Designing a minibinder against a PilZ domain-containing protein

How can a small helical protein grip a surface where tryptophan, proline and leucine lie among charged side chains and exposed backbone? It has to cover the oily groups without leaving polar ones buried and unpartnered. The target here is a PilZ domain-containing protein from Nitrospirota, possibly just one domain of it, and the binder has 66 residues.

Target sequence: MEQEQRQNQRFPVRFRSSFTSLNIVGGDGALVDLSLRGCRIDSAVEVRPGTSLELRIQVSEDEPPLRAQEAVVRWSRPRQFGLEFVTLAPEEWARLQHTVTQLELHPYQRVAADGDSQAA

Starting binder: SREILREIARSLEEISRTVPLSFPSKQIKKQSQDLIERGNVKKAEKYFGFFLKFVEQDEIRRLLNQ

Here is the predicted structure of the unmutated complex.
Amino acid sequence: MEQEQRQNQRFPVRFRSSFTSLNIVGGDGALVDLSLRGCRIDSAVEVRPGTSLELRIQVSEDEPPLRAQEAVVRWSRPRQFGLEFVTLAPEEWARLQHTVTQLELHPYQRVAADGDSQAA
Amino acid sequence: SREILREIARSLEEISRTVPLSFPSKQIKKQSQDLIERGNVKKAEKYFGFFLKFVEQDEIRRLLNQ
Repeated sequence: MEQEQRQNQRFPVRFRSSFTSLNIVGGDGALVDLSLRGCRIDSAVEVRPGTSLELRIQVSEDEPPLRAQEAVVRWSRPRQFGLEFVTLAPEEWARLQHTVTQLELHPYQRVAADGDSQAA
Repeated sequence: SREILREIARSLEEISRTVPLSFPSKQIKKQSQDLIERGNVKKAEKYFGFFLKFVEQDEIRRLLNQ
């Protein structure tokens, strides 16, 4: 198994997030998956591919939000877009890596309850 | 000094050539290179230290997954 396949592994999550752009576009959304390279976000806010966003992710209620100084929109659709992480402080890279490692080792510790789950 | 920045730049390239880098390590390398270009010795040394730590973690994970 190549190391790249492991880096690209995405883990289902439901983290609250907020994002802003240099052009004062702001919004809120929820992460639906997370990897070392990026995330998918459910949001009613429309963004264009190529847009750079500052992103904050609430990975734990007991810690400050995980912060990416820059994440770029790689694709978008009406209620969802995908981001790739570009710039994080080294401490935030470490927090991201730790979070992904914990999701891999302890998947049942993810927040499973979200108000928007419509299983039926 | 400029000599410290040149040594960091050489080390970044040598390590990159010999070790496959995870995505975070690649991004920290790019951030380090930007600091070198800007001549910021103190931050370049700090980010290089983090780069080395991430590369070490990459190697440990690779060995554990073989």

All structures and effects on binding are a prediction model's presumably sensible estimates, not measurements. Every substitution is made in the binder, and each candidate is compared with the parent sequence, the best design up to that point.

Problem: Binder Pro24, in helix 2, rests against target Leu36 and Trp93. What comes of changing proline 24 to tyrosine?

Solution: The candidate ranks far lower and is dropped. No reliable binding arrangement emerges, perhaps because the large ring does not fit there.

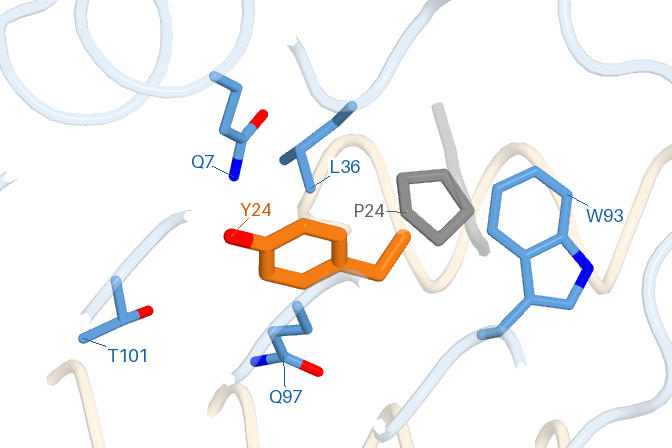
Proline 24 to tyrosine, with the old side chain gray, the new one orange, and target residues including Leu36, Trp93 and Gln97 blue. Each close-up shows one of several predicted models, with close polar atoms joined by dashes; the text counts only contacts that most of the models share.

Problem: Binder Gln27, in helix 2, hydrogen-bonds to the backbone of target Val86 and touches Trp93. How does glutamine 27 to arginine fare?

Solution: It comes out ahead in the prediction and becomes the parent sequence. Arg27 gives up the hydrogen bond but lies against target Val86 and Trp93, so its long side chain may cover them better.

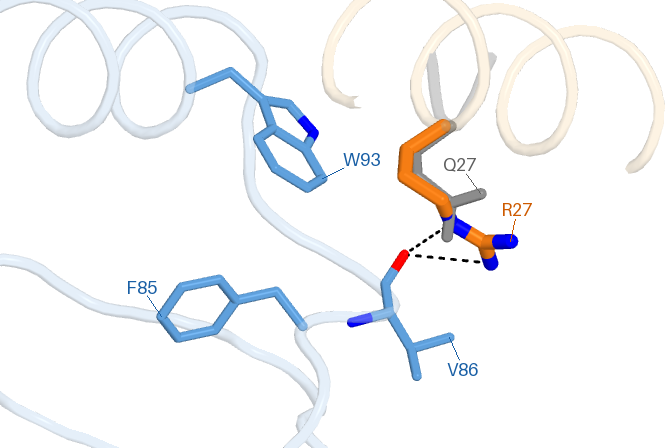
Glutamine 27 to arginine, beside target Phe85, Val86 and Trp93.

Problem: Binder Phe23, in helix 2, contacts target Arg37, Glu84 and Trp93, and its backbone hydrogen-bonds to Gln7. What about phenylalanine 23 to glutamate?

Solution: This candidate falls far behind, with no convincing placement on the target. A carboxylate is probably a poor substitute for a ring lying against tryptophan.

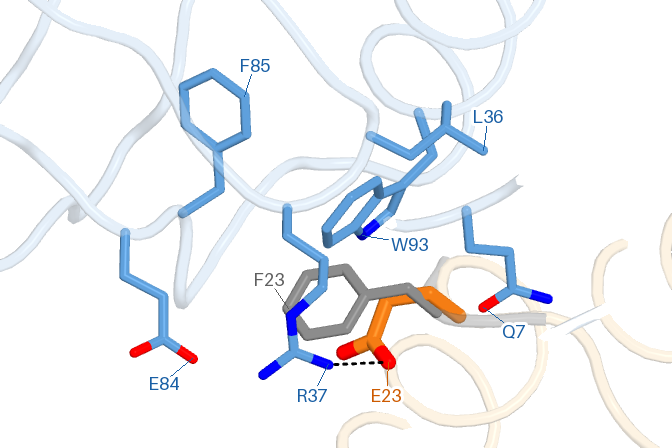
Phenylalanine 23 to glutamate, near target Gln7, Arg37, Glu84 and Trp93.

Problem: Binder Arg27 lies along target Val86 and Trp93. What does arginine 27 to isoleucine do?

Solution: The design ranks much lower, and Arg27 stays. The complex becomes uncertain, which suggests that this position needs reach or a polar tip, both offered by glutamine and arginine.

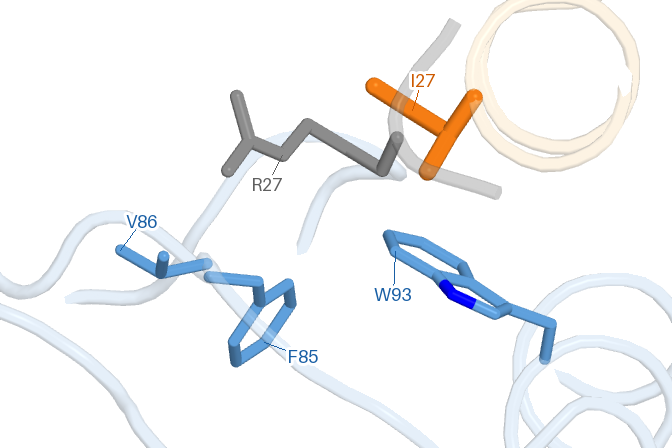
Arginine 27 to isoleucine, with target Phe85, Val86 and Trp93.

Problem: Binder Pro24 still meets target Leu36 and Trp93. What follows from proline 24 to isoleucine?

Solution: The candidate ranks higher, so Ile24 joins Arg27 in the parent sequence. It touches target Trp93 and Gln97, and a moderately sized aliphatic group plausibly fits where tyrosine does not.

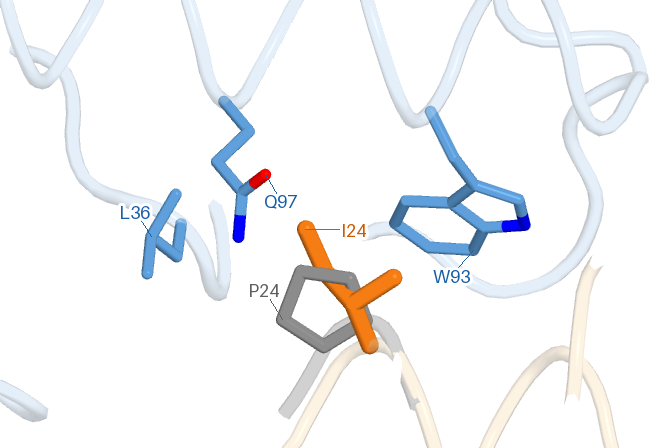
Proline 24 to isoleucine, with target Leu36, Trp93 and Gln97.

Problem: Binder Ile24 contacts target Trp93 and Gln97. In binder helix 3, Gln57 and Arg61 graze target Gln97, and Arg62 grazes target Gln3. How do isoleucine 24 to lysine, glutamine 57 to asparagine, arginine 61 to histidine and arginine 62 to lysine fare together?

Solution: They come out far behind, without a dependable complex. A charge beside target Trp93 is a reasonable suspect, but no substitution is isolated.

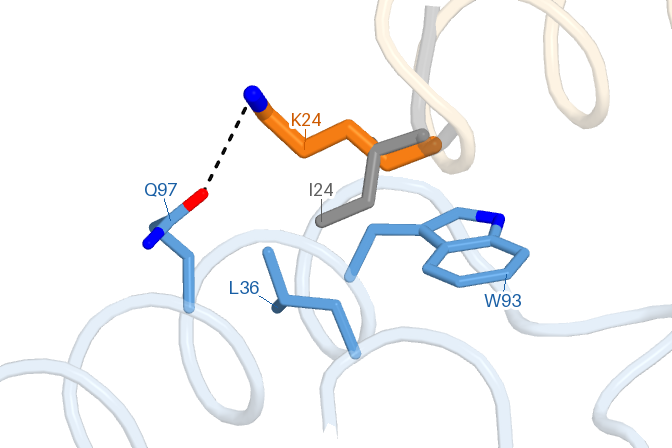
Isoleucine 24 to lysine, near target Leu36, Trp93 and Gln97.

Problem: Binder Phe23 now sits against target Leu36, Arg37 and Trp93. What is the effect of phenylalanine 23 to threonine?

Solution: The ranking drops sharply. The binder finds no clear position, perhaps because threonine is too small to span those residues.

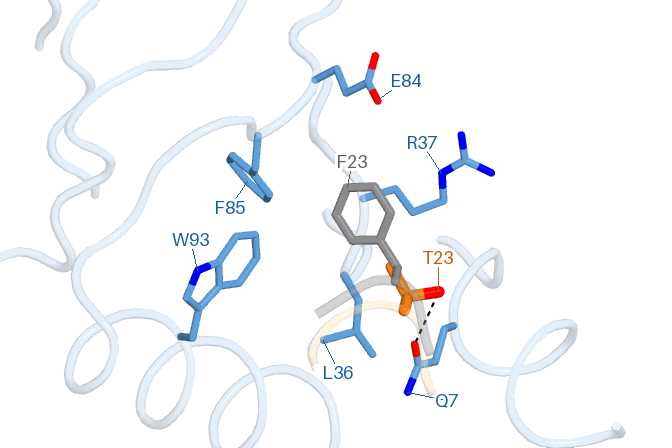
Phenylalanine 23 to threonine, near target Leu36, Arg37 and Trp93.

Problem: Binder Phe54, in helix 3, covers target Trp93, Ala94 and Gln97. What happens with phenylalanine 54 to asparagine?

Solution: It ranks far below the parent sequence. Asn54 makes no lasting contact, and binder Phe50 loses touch with target Glu91. The small amide apparently cannot replace the ring's broad nonpolar face.

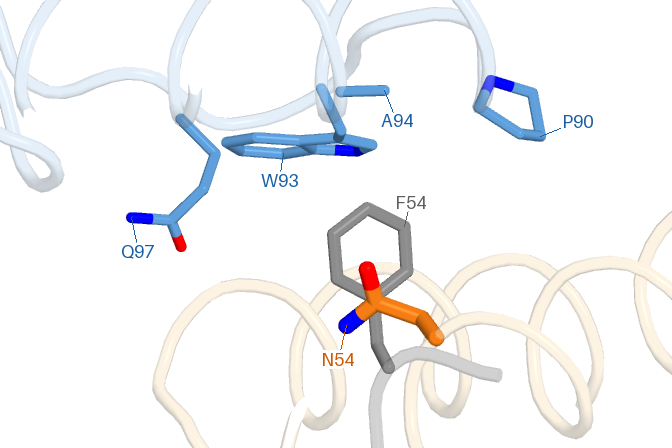
Phenylalanine 54 to asparagine, with target Pro90, Trp93, Ala94 and Gln97.

Problem: Binder Ile24 meets target Trp93 and Gln97, while binder Arg27, still against target Val86 and Trp93, now also pairs with Glu84 and hydrogen-bonds to the Phe85 backbone. Binder Ser32, in helix 2, has no regular partner, and Phe50, in helix 3, touches target Pro90 and Glu91. What of combining isoleucine 24 to proline, arginine 27 to glutamine, serine 32 to valine and phenylalanine 50 to tyrosine?

Solution: The combination comes out far behind. Pro24 returns to target Leu36 and Trp93, Gln27 keeps the backbone bond without the salt bridge, and Val32 stays clear. Tyr50 hydrogen-bonds to target Glu91, which loses its salt bridge to binder Lys46. Undoing both earlier gains probably contributes.

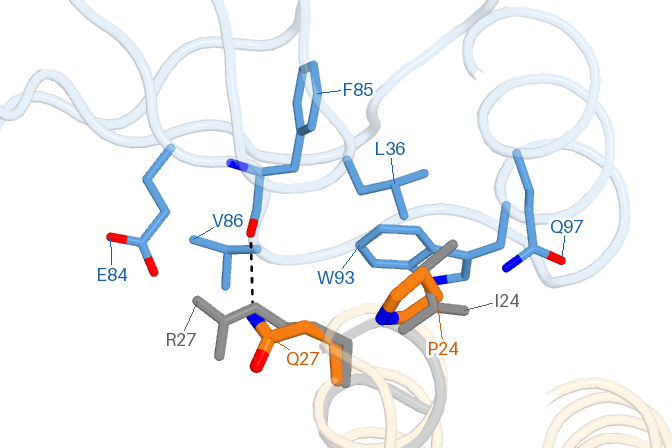
Arginine 27 to glutamine and isoleucine 24 to proline, near target Leu36, Glu84, Phe85 and Trp93.

Problem: Binder Phe23 touches target Leu36, Arg37 and Trp93. In binder helix 3, Lys46 pairs with target Glu91, Phe50 meets target Pro90 and Glu91, and Asn65 has no stable contact. How does a candidate with phenylalanine 23 to arginine, lysine 46 to arginine, phenylalanine 50 to tyrosine and asparagine 65 to histidine rank?

Solution: It ranks much lower. Arg46 keeps the salt bridge, Tyr50 adds a hydrogen bond to target Glu91, and His65 remains free. Arg23 bonds through its backbone to target Gln7 but leaves Trp93 and brings positive charge close to Arg37, a possible cause among these changes.

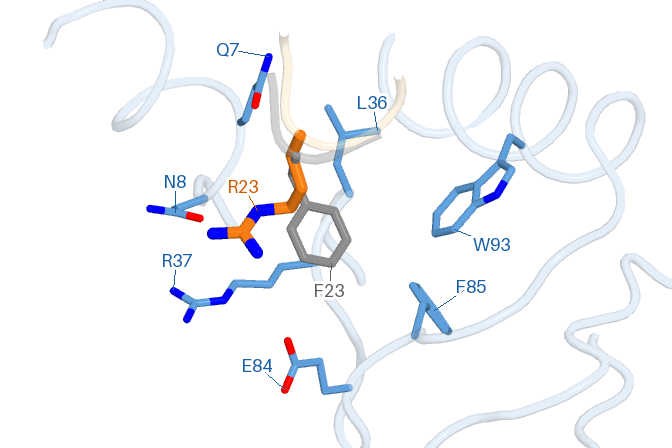
Phenylalanine 23 to arginine, with target Gln7, Arg37, Glu84 and Trp93.

Problem: Binder Phe50 leans on target Pro90 and Glu91. What does phenylalanine 50 to tyrosine do alone?

Solution: It comes out about level, and the parent sequence stands. Tyr50 touches the same residues, suggesting that the ring does the work and that this substitution alone does not explain the previous two losses.

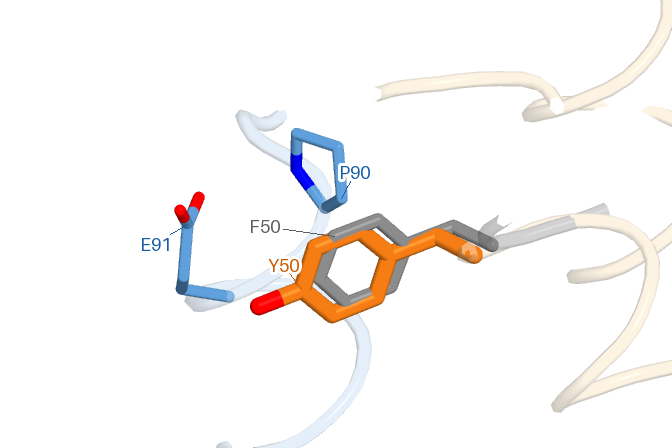
Phenylalanine 50 to tyrosine, beside target Pro90 and Glu91.

Problem: With binder Phe23 against target Leu36, Arg37 and Trp93, what results from phenylalanine 23 to glycine?

Solution: The candidate lands far behind. Gly23 holds no contact, and binder Arg27 ends up near the like charge of target Arg37. Losing the ring probably leaves this patch uncovered.

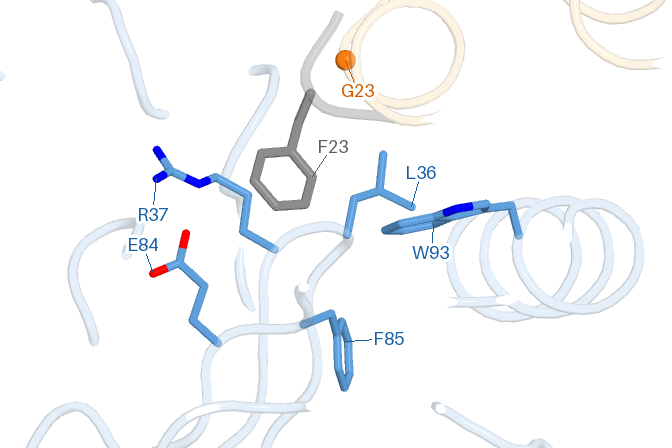
Phenylalanine 23 to glycine, near target Leu36, Arg37 and Trp93.

Problem: Binder Phe23 meets target Leu36, Arg37 and Trp93, and binder Arg27 engages target Glu84, Phe85, Val86 and Trp93. Binder Lys30, in helix 2, lacks a consistent partner, while Phe50 touches target Pro90 and Glu91. What about phenylalanine 23 to glutamate, arginine 27 to glycine, lysine 30 to isoleucine and phenylalanine 50 to isoleucine?

Solution: Together they rank far lower, and no trustworthy complex appears. Glu23 has already fared poorly alone and might suffice, though the others could add to the loss.

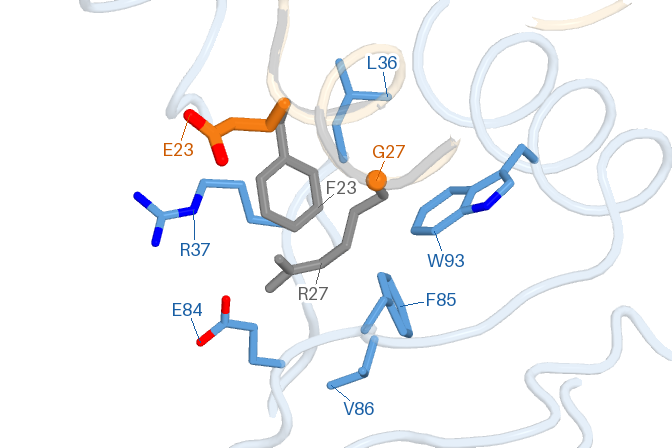
Phenylalanine 23 to glutamate and arginine 27 to glycine, overlaid on the parent's pose near target Arg37, Glu84, Val86 and Trp93.

Problem: Binder Phe23 again contacts target Leu36, Arg37 and Trp93. Binder Lys30 is free, Phe50 meets target Pro90 and Glu91, and binder Arg61 brushes target Gln97. What about phenylalanine 23 to tyrosine, lysine 30 to isoleucine, phenylalanine 50 to tyrosine and arginine 61 to glutamate?

Solution: This candidate comes out ahead, and all four substitutions enter the parent sequence. Tyr23 lies against target Arg37, Glu84 and Trp93, hydrogen-bonding to Glu84, to the Phe85 backbone and, through its own backbone, to Gln7. Binder Glu61 forms a salt bridge with target Arg6, while binder Ile30 stays free and Tyr50 keeps the same neighbors. Binder Arg27 trades its bonds to target Glu84 and Phe85 for one to the Val86 backbone. The new polar contacts may explain the gain, but no single substitution can be credited.

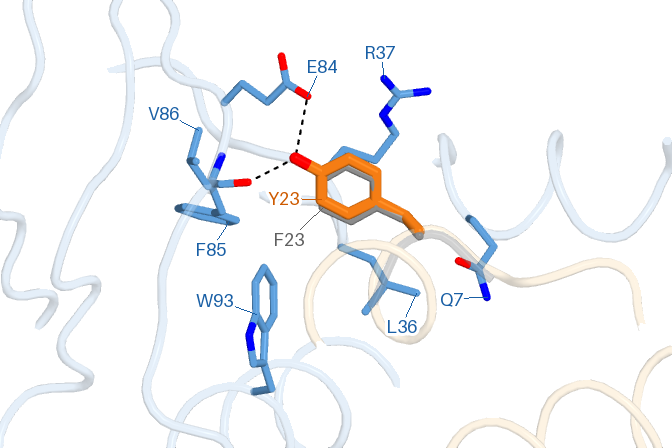
Phenylalanine 23 to tyrosine, with target Gln7, Arg37, Glu84, Phe85 and Trp93.

Problem: Binder Tyr23 touches target Arg37 and Trp93 and bonds to Gln7, Glu84 and Phe85. How does tyrosine 23 to glutamate compare?

Solution: It falls far behind. Glu23 gains a salt bridge to target Arg37 but loses Glu84, Phe85 and Trp93, so charge pairing seems not to make up for the ring.

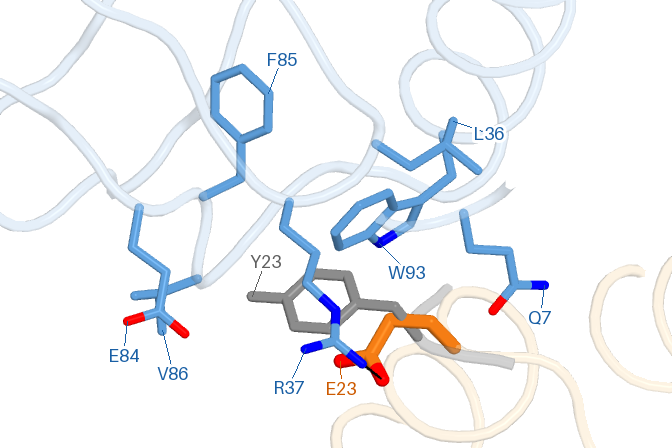
Tyrosine 23 to glutamate, near target Gln7, Arg37, Glu84 and Trp93.

Problem: From those same contacts around target Arg37, Glu84 and Trp93, where does tyrosine 23 to arginine lead?

Solution: The result is a much lower rank. Arg23 keeps the bonds to target Gln7 and Phe85 and forms a salt bridge with Glu84. Losing target Trp93 and approaching the positive Arg37 probably outweigh these.

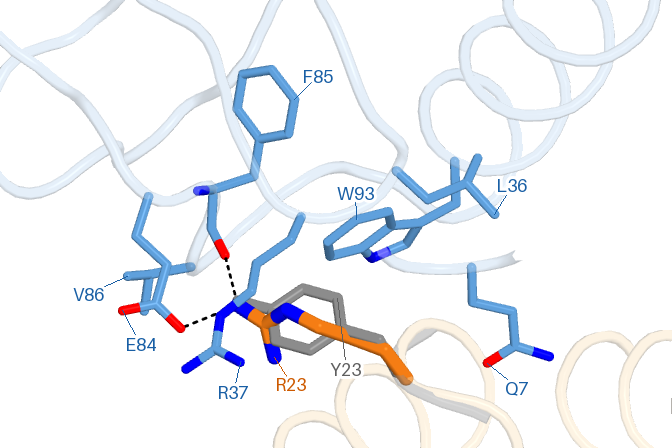
Tyrosine 23 to arginine, near target Arg37, Glu84, Phe85 and Trp93.

Problem: Binder Phe54 still covers target Trp93, Ala94 and Gln97. What comes of phenylalanine 54 to threonine?

Solution: The prediction puts it far behind and cannot place the binder reliably. As with asparagine, a small polar group likely covers too little of the target helix.

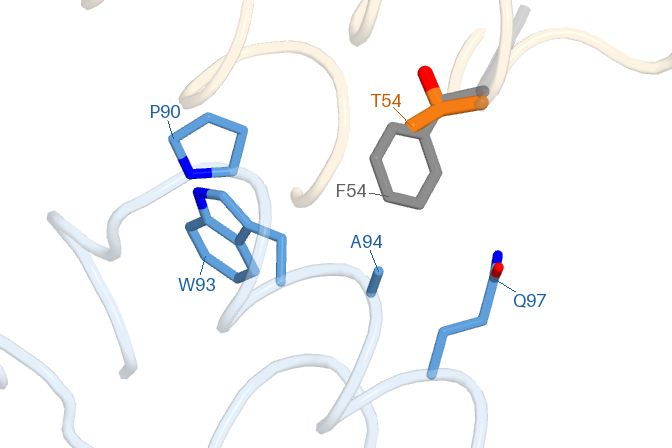
Phenylalanine 54 to threonine, overlaid on the parent's pose beside target Pro90, Trp93, Ala94 and Gln97.

Problem: Binder Tyr23 engages target Gln7, Arg37, Glu84, Phe85 and Trp93. How does tyrosine 23 to serine fare?

Solution: It ranks far lower, and Tyr23 stays. Ser23 only skims target Gln7 and Arg37, and binder Arg27 comes near that arginine's like charge. A hydroxyl seems of little use without the ring's surface and reach.

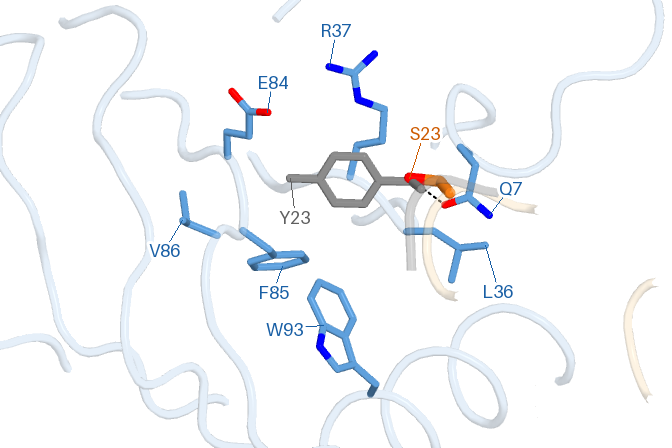
Tyrosine 23 to serine, with target Gln7, Arg37, Glu84 and Trp93.

The best design overall carries Tyr23, Ile24, Arg27, Ile30, Tyr50 and Glu61. It ranks far higher than the start, and its interface is predicted with confidence.

Final binder: SREILREIARSLEEISRTVPLSYISKRIKIQSQDLIERGNVKKAEKYFGYFLKFVEQDEIERLLNQ

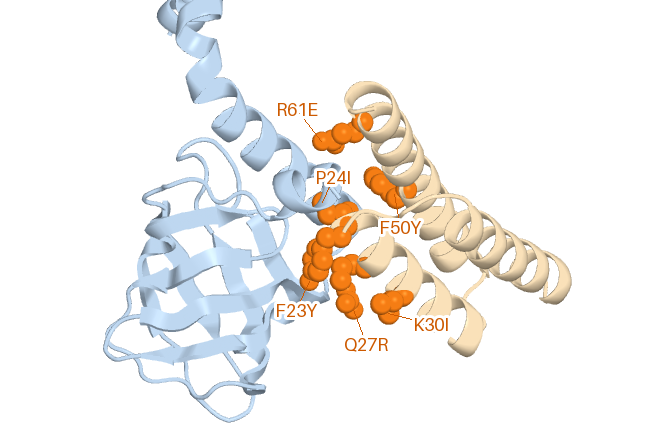
The final complex, with the target pale blue, the binder pale orange, and side chains that differ from the start as orange spheres.

The predictions favor a binder that surrounds target Trp93 with an aromatic ring at position 23, a medium aliphatic group at 24, a long arginine at 27 and phenylalanine at 54. Binder Ile28 and Tyr47 on target Pro90, and binder Gln31 bonding to target Trp93 and the Leu88 backbone, complete the patch, though they are never varied. At the rim, binder Lys46 and Glu61 pair with target Glu91 and Arg6, their separate value untested, and position 50 accepts phenylalanine or tyrosine. The predictions argue against small or charged residues at 23, tyrosine and possibly lysine at 24, isoleucine at 27, and small polar residues at 54.